The target was subunit B of the Na(+)-translocating NADH-quinone reductase from Pseudoalteromonadaceae, or possibly one domain of it. The site lay mostly on strands and loops, where aromatic and aliphatic side chains mingled with charged ones. The binder was a 118-residue nanobody, numbered here sequentially along its chain.

Target sequence: MKHRLSHLNFNDIEIPEVNIHSFEMGDYLLEVDYNDHKGYVFDDQDNIVKFRNVTQVKEALNECRVKHAYLVHQSAYDEMCGGAEGNSSELKIELNFKH

Starting nanobody: QVQLVQSGGGLVQAGGSLRLSCAASVRMSYILAIGWYRQAPGKQRELVADIVLPGSIDYADSGKGRFTISRDNAKNTVYLQMNRLKPEDTAVYYCHANLSSGLGNSAWGQGTQVTVSS

Predicted complex (target, then binder):
Amino acid sequence: MKHRLSHLNFNDIEIPEVNIHSFEMGDYLLEVDYNDHKGYVFDDQDNIVKFRNVTQVKEALNECRVKHAYLVHQSAYDEMCGGAEGNSSELKIELNFKH
Amino acid sequence: QVQLVQSGGGLVQAGGSLRLSCAASVRMSYILAIGWYRQAPGKQRELVADIVLPGSIDYADSGKGRFTISRDNAKNTVYLQMNRLKPEDTAVYYCHANLSSGLGNSAWGQGTQVTVSS
Repeated sequence: MKHRLSHLNFNDIEIPEVNIHSFEMGDYLLEVDYNDHKGYVFDDQDNIVKFRNVTQVKEALNECRVKHAYLVHQSAYDEMCGGAEGNSSELKIELNFKH
Repeated sequence: QVQLVQSGGGLVQAGGSLRLSCAASVRMSYILAIGWYRQAPGKQRELVADIVLPGSIDYADSGKGRFTISRDNAKNTVYLQMNRLKPEDTAVYYCHANLSSGLGNSAWGQGTQVTVSS
């Protein structure tokens, strides 16, 4: 089941884990672990939601509570090789989502 | 403009198998998410399976355990292997890609009919 951004940003929702995936091309994708399902966030037209930076993600989730948030960055090597099955280097840094 | 060219599909008896292909006009590294949707007459379009870069895969419950999505980055192609097909799998299947910023928002394939006879 896909997560929908329109269903997440409410003050009675707590999201246990948010992962913000940063790509070398400048796109940031939002992955959430919510309702026992870890998945990427889409809009209501089945397009993956793209953000320009972490701040924009924080603004999109400004009404709900996020328990843990991480910035995940894939190395340029993985992107150049295009290998989902290859070895990957990633950096995962915990973020503070407090306002 | 990014084009997605689909192939495969057709008529098959229940219990049979088909493999759908979707070839992109750009490298897979420019595609943030790509997958398969289907639409039966009188129904809303629904997800079948997708891959989100770097490799997260999601399947709809209707095909879970029977359908497998995969990609071949060298050929810029995504596949949907459909096994143990049922009459309720009859639909037009569409390939859909979410593109990196700068290439537009998304692209749809032309659609391919899958018909499963009982």

Every structure and outcome below was a computer prediction, not a laboratory measurement.

The first step was P54N in the binder's CDR2, where proline rested against the target's Gln74. Benchmarked against the starting design, the variant ranked higher for predicted binding and became the running best. Asn54 lay against target Phe23 and hydrogen-bonded to target Tyr40. Its amide, offering a bond that proline's ring could not, plausibly explained the gain.

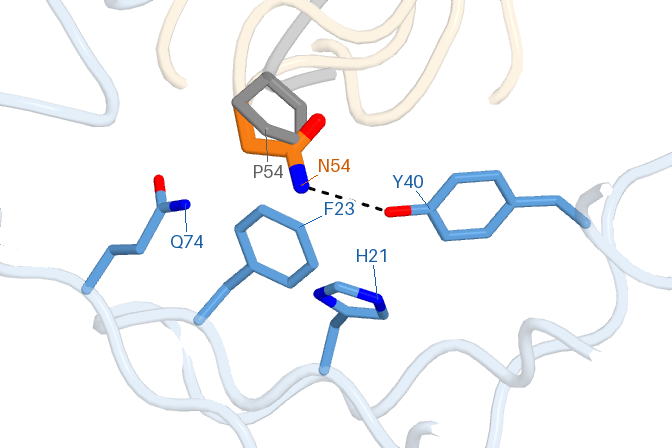
P54N near target His21, Phe23, Tyr40 and Gln74, with the old side chain gray, the new one orange and target residues blue. These views use one predicted model apiece and draw its polar contacts as dashes; a bond that most other predictions lack is treated as absent in the text.

Next came Y30W in CDR1, where tyrosine leaned on the target's Met25. The mutation was predicted to be a wash and was dropped. Tryptophan met the same methionine, so the larger ring apparently added nothing useful.

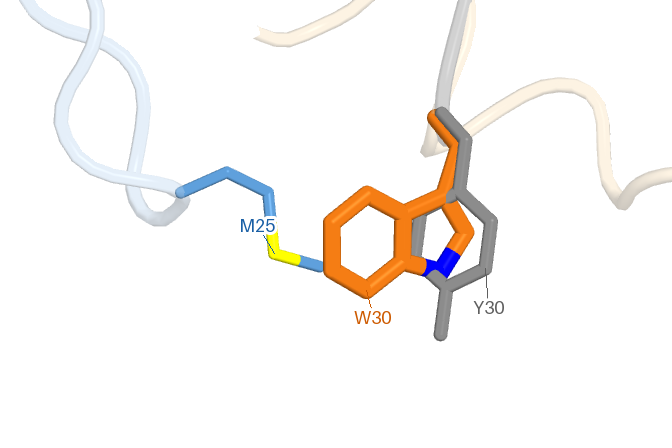
Y30W beside target Met25.

L99I altered a CDR3 leucine whose backbone hydrogen-bonded to the target's Lys50. By the model's reckoning, the variant bound as well as the running best, which stayed unchanged. Isoleucine kept the bond, as expected of a contact made through the main chain.

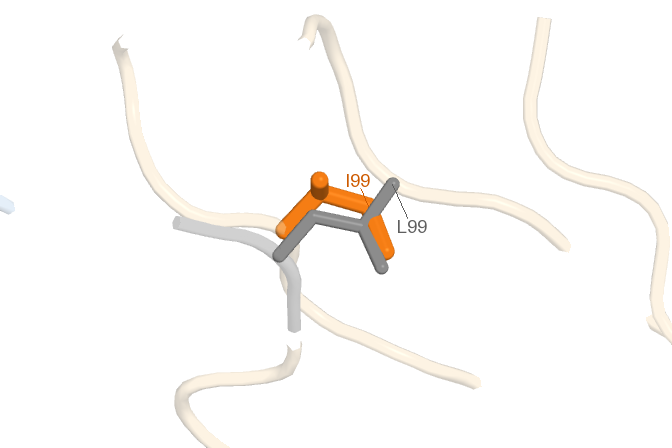
L99I, with no target residue near enough to be drawn.

N98H replaced a CDR3 asparagine that nestled against target Asn47 and Ile48 and hydrogen-bonded to the latter's backbone. The variant ranked far lower for predicted binding and was discarded. Histidine touched target Phe42 and Ile48 but lost the hydrogen bond, while framework contacts with target Asp46 and Lys2 fell away. The ring was probably too bulky for this spot.

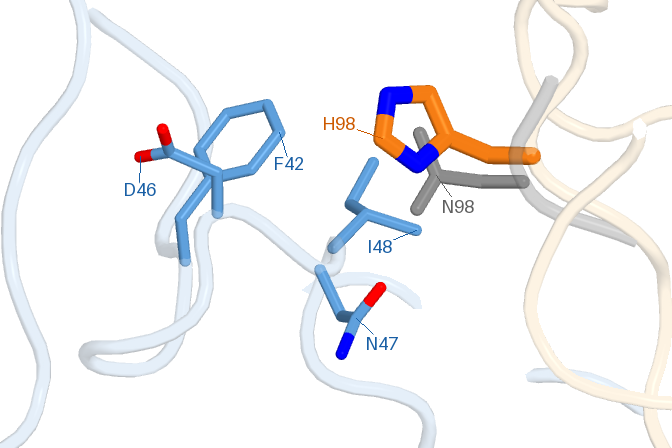
N98H among target Phe42, Asp46, Asn47 and Ile48.

The following step paired S29R, at a CDR1 serine that only grazed target Met25, with N98D, at that same CDR3 asparagine. Together they were predicted to be an improvement, and both were carried forward. Arg29 remained marginal, Asp98 kept asparagine's contacts, and the binder's Tyr37 gained a hydrogen bond to the backbone of target Asp46. Neither mutation could be credited alone.

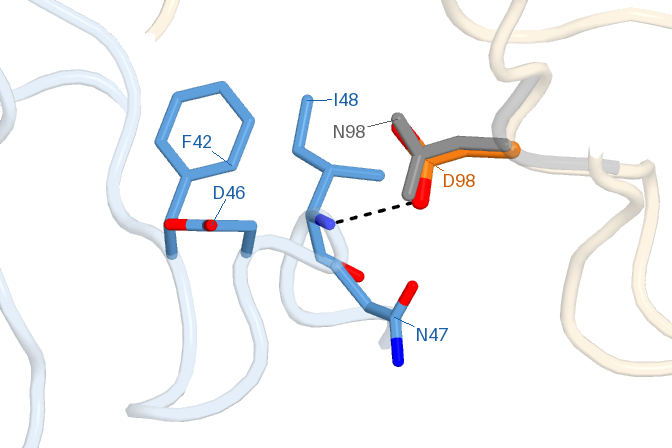
N98D among target Phe42, Asp46, Asn47 and Ile48.

G104F and S106R came together in CDR3, where the glycine's backbone hydrogen-bonded to target Lys50 and the serine bonded to target Asn47. The model judged this variant a far weaker binder, and it was set aside. Phe104 found no stable partner, Arg106 merely brushed Asn47, and the binder's Asn105 lost its bonds to Lys50. Either large side chain might have disturbed the loop.

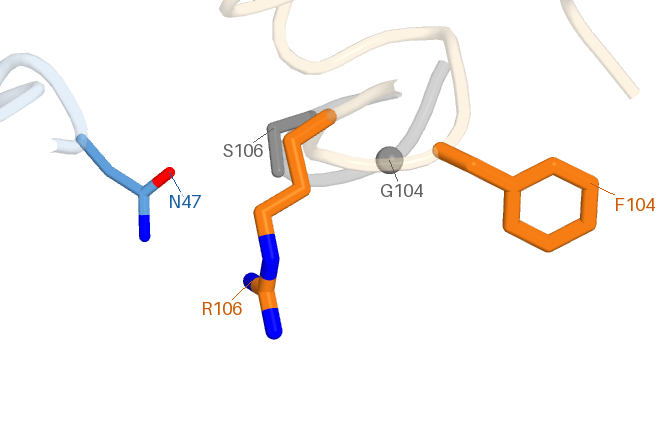
S106R and G104F, shown with target Asn47.

V52I lengthened a CDR2 valine that sat against the target's Tyr40. The variant ranked above the running best for predicted binding and took its place. Isoleucine had the same partner, and its extra carbon may have filled the space beside the ring more snugly.

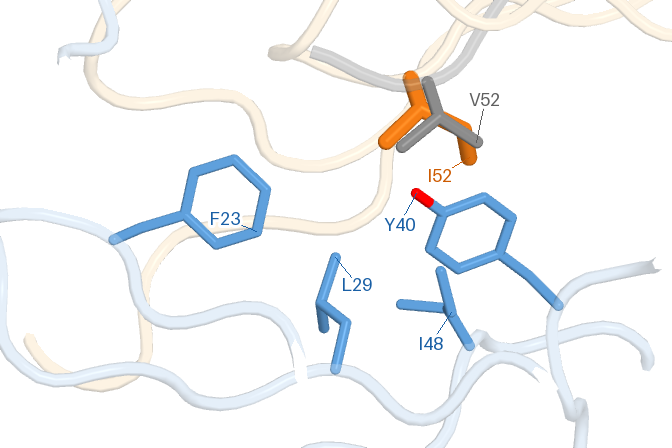
V52I near target Phe23, Leu29, Tyr40 and Ile48.

R29S restored the binder's original serine in place of an arginine that skimmed target Met25 and Met80. The reversal made no appreciable difference in the prediction, so arginine stayed. Serine hardly reached Met25, suggesting a position peripheral to the interface.

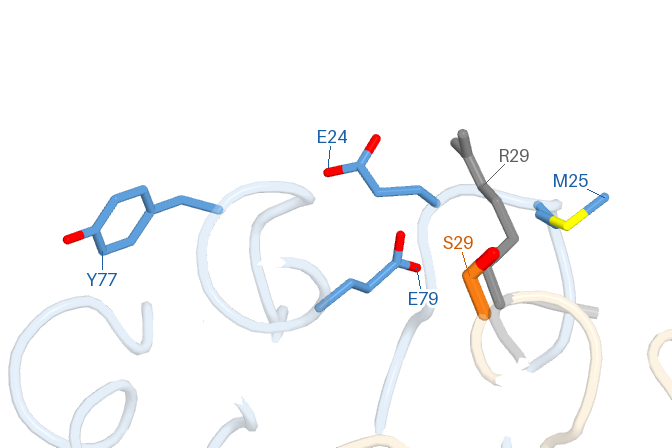
R29S near target Glu24, Met25, Tyr77 and Glu79.

S106D put a negative charge on the CDR3 position that hydrogen-bonded to target Asn47. By the model's estimate, the variant was as good a binder as the running best, and it was not adopted. Aspartate preserved that bond, so either small polar side chain seemed adequate. The binder's Gly104 lost its bond to target Lys50 at no evident cost.

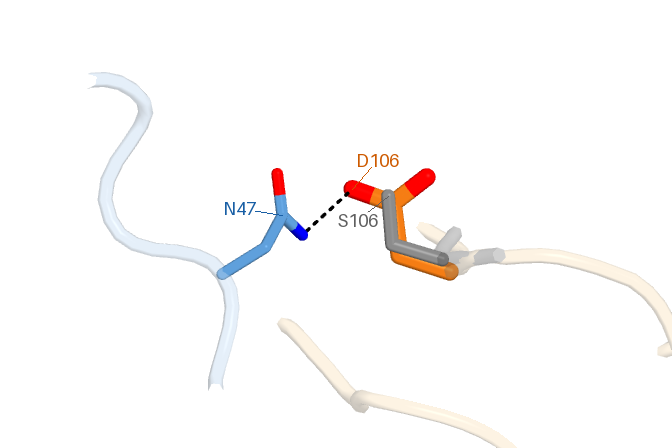
S106D beside target Asn47.

L32I moved the branch point of a CDR1 leucine lodged against target Asp27, Leu29 and Lys50. Benchmarked against the running best, the variant ranked far lower for predicted binding and was dropped. Isoleucine kept Asp27 and Leu29 but missed Lys50, as did hydrogen bonds from the binder's Gly104 and Asn105. Branching nearer the backbone probably spoiled a close fit, since the two side chains were alike in size and hydrophobicity.

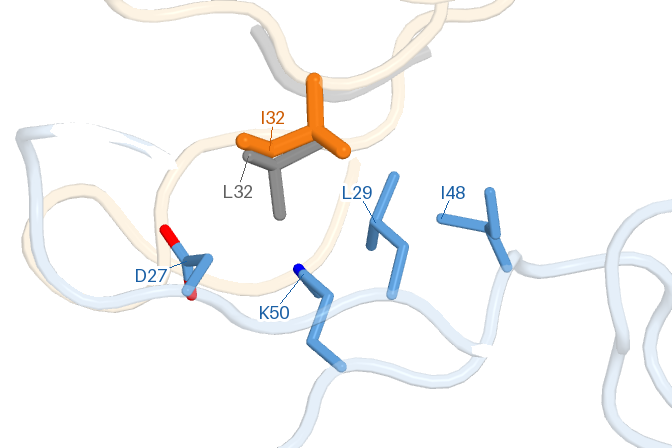
L32I among target Asp27, Leu29, Ile48 and Lys50.

Then came D58S with S101N. The CDR2 aspartate touched target Met1 and bonded to its backbone, while the CDR3 serine hydrogen-bonded to target Asp27 through both backbone and side chain. The pair was a predicted setback and was not kept. Ser58 made no lasting contact, whereas Asn101 retained the bonds to Asp27. That hinted at position 58, though a poorer fit for asparagine was also possible.

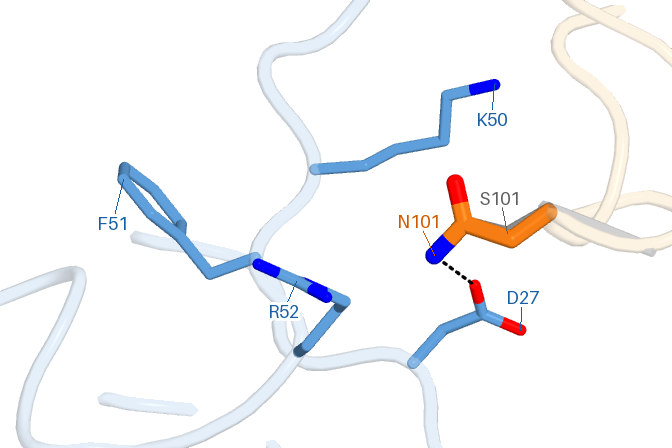
S101N near target Asp27, Lys50, Phe51 and Arg52.

G55E added a side chain to a CDR2 glycine that had no persistent partner on the target. By the model's reckoning, the variant was a much weaker binder, and glycine stayed. Glu55 hydrogen-bonded to target Gln74 and other contacts appeared, but the binder's Asn54 lost its hold on target Phe23 and Tyr40. Glycine's flexibility may have allowed the loop shape that positioned its neighbor.

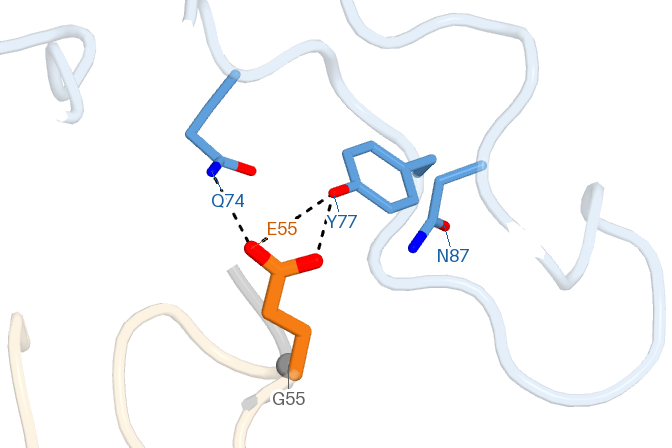
G55E near target Gln74, Tyr77 and Asn87.

L99H and S101G changed two CDR3 residues, the leucine whose backbone bonded to target Lys50 and the serine bonded to target Asp27. The variant ranked lower for predicted binding and was discarded. His99 kept its backbone bond, but Gly101 scarcely met Asp27, and bonds from elsewhere in the loop to Lys50 disappeared. Losing serine's hydroxyl was a plausible cause, although histidine could have contributed.

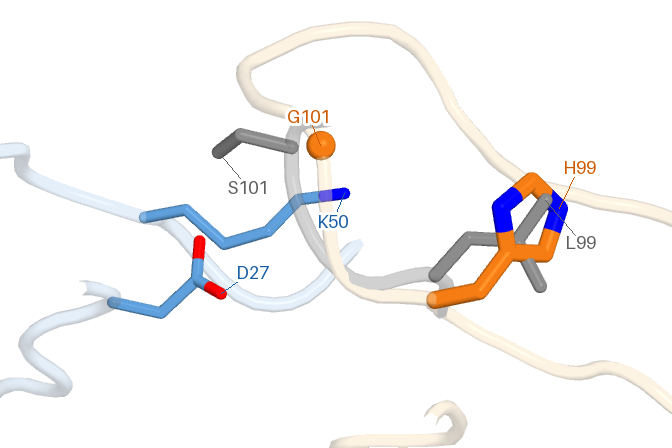
S101G and L99H with target Asp27 and Lys50.

D50E and L53N both fell in CDR2, where the aspartate was by then only faintly touching target Lys2 and Phe42, and the leucine lay against target Phe23. The combination was a setback in the prediction and went no further. Glu50 settled against Phe42, and Asn53 still met Phe23. Polar asparagine might have suited that ring less than leucine did, but the mutations were never separated.

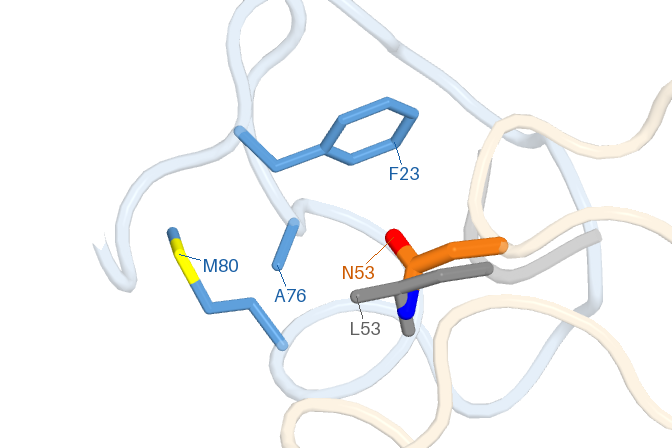
L53N near target Phe23, Ala76 and Met80.

D98N reverted the CDR3 aspartate that contacted target Asn47 and Ile48. The model rated the variant level with the running best, so aspartate remained. Asparagine made the same contacts, including the bond to Ile48's backbone, which suggested that shape mattered more than charge. Since reverting position 29 had also been neutral, the pair's earlier gain could not be traced to either mutation.

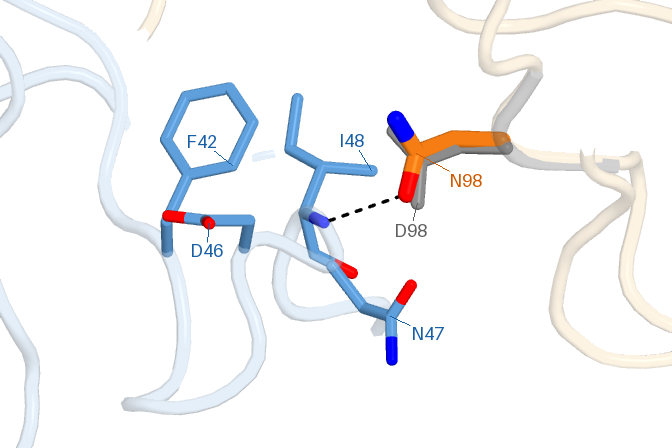
D98N among target Phe42, Asp46, Asn47 and Ile48.

Y30I and L99P replaced the CDR1 tyrosine resting on target Met25 and the CDR3 leucine bonded to target Lys50. The variant ranked higher for predicted binding and became the running best. Both contacts survived, and the binder's Leu32, Ala33 and Asn54 picked up target Phe23, Ile48 and Gln74, respectively, while a few hydrogen bonds elsewhere lapsed. Proline may have stiffened the loop, or isoleucine may have let CDR1 sit closer, but neither was tested alone.

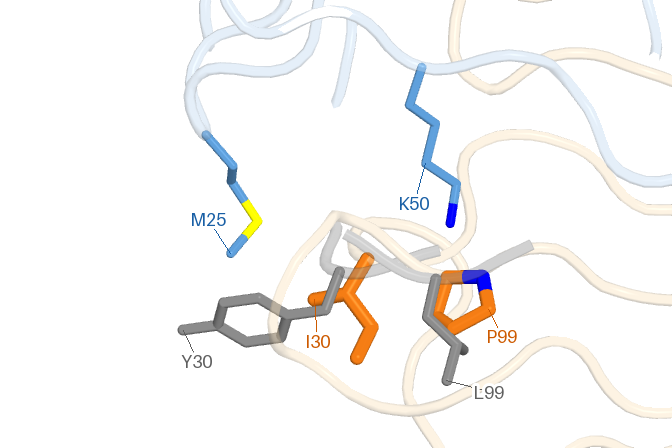
Y30I and L99P with target Met25 and Lys50.

That design was the overall best, carrying S29R, Y30I, V52I, P54N, N98D and L99P. It ranked far above the start for predicted binding, and its interface was modelled with confidence.

Final nanobody: QVQLVQSGGGLVQAGGSLRLSCAASVRMRIILAIGWYRQAPGKQRELVADIILNGSIDYADSGKGRFTISRDNAKNTVYLQMNRLKPEDTAVYYCHADPSSGLGNSAWGQGTQVTVSS

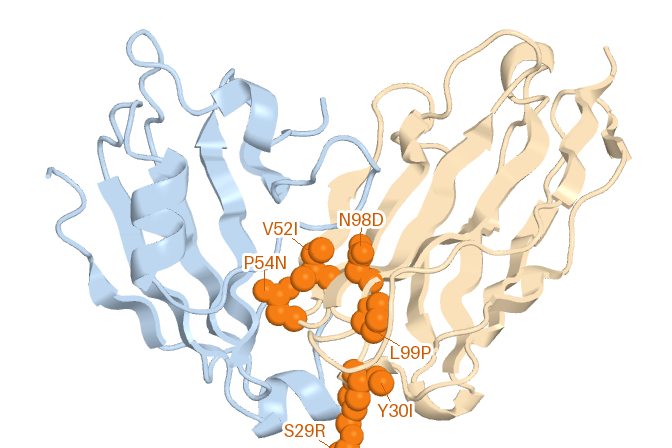
The whole final complex, with the target pale blue, the binder pale orange and the side chains that differ from the start as orange spheres.

Against this target, the predictions favored closely fitted aliphatic side chains alongside compact hydrogen-bonding ones. Binder position 32 called for leucine against target Asp27, Leu29 and Lys50. In CDR2, isoleucine at 52 and asparagine at 54 suited target Tyr40, and the best design retained leucine at 53 against target Phe23 and glycine at 55. In CDR3, position 98 took aspartate or asparagine to bond to the backbone of target Ile48, serine at 101 engaged target Asp27, and serine or aspartate at 106 reached target Asn47. Binder positions 29, 30 and 99 were more permissive, with Ile30 and Pro99 favored as a pair.

The predictions argued most strongly against isoleucine at binder position 32, glutamate at 55, histidine at 98, and bulky residues at 104 and 106 together. They also disfavored the paired changes that stripped away contacts at 58 or 101 or made 53 polar. A new contact was no guarantee of better predicted binding, especially when it came at the expense of a well-placed neighbor.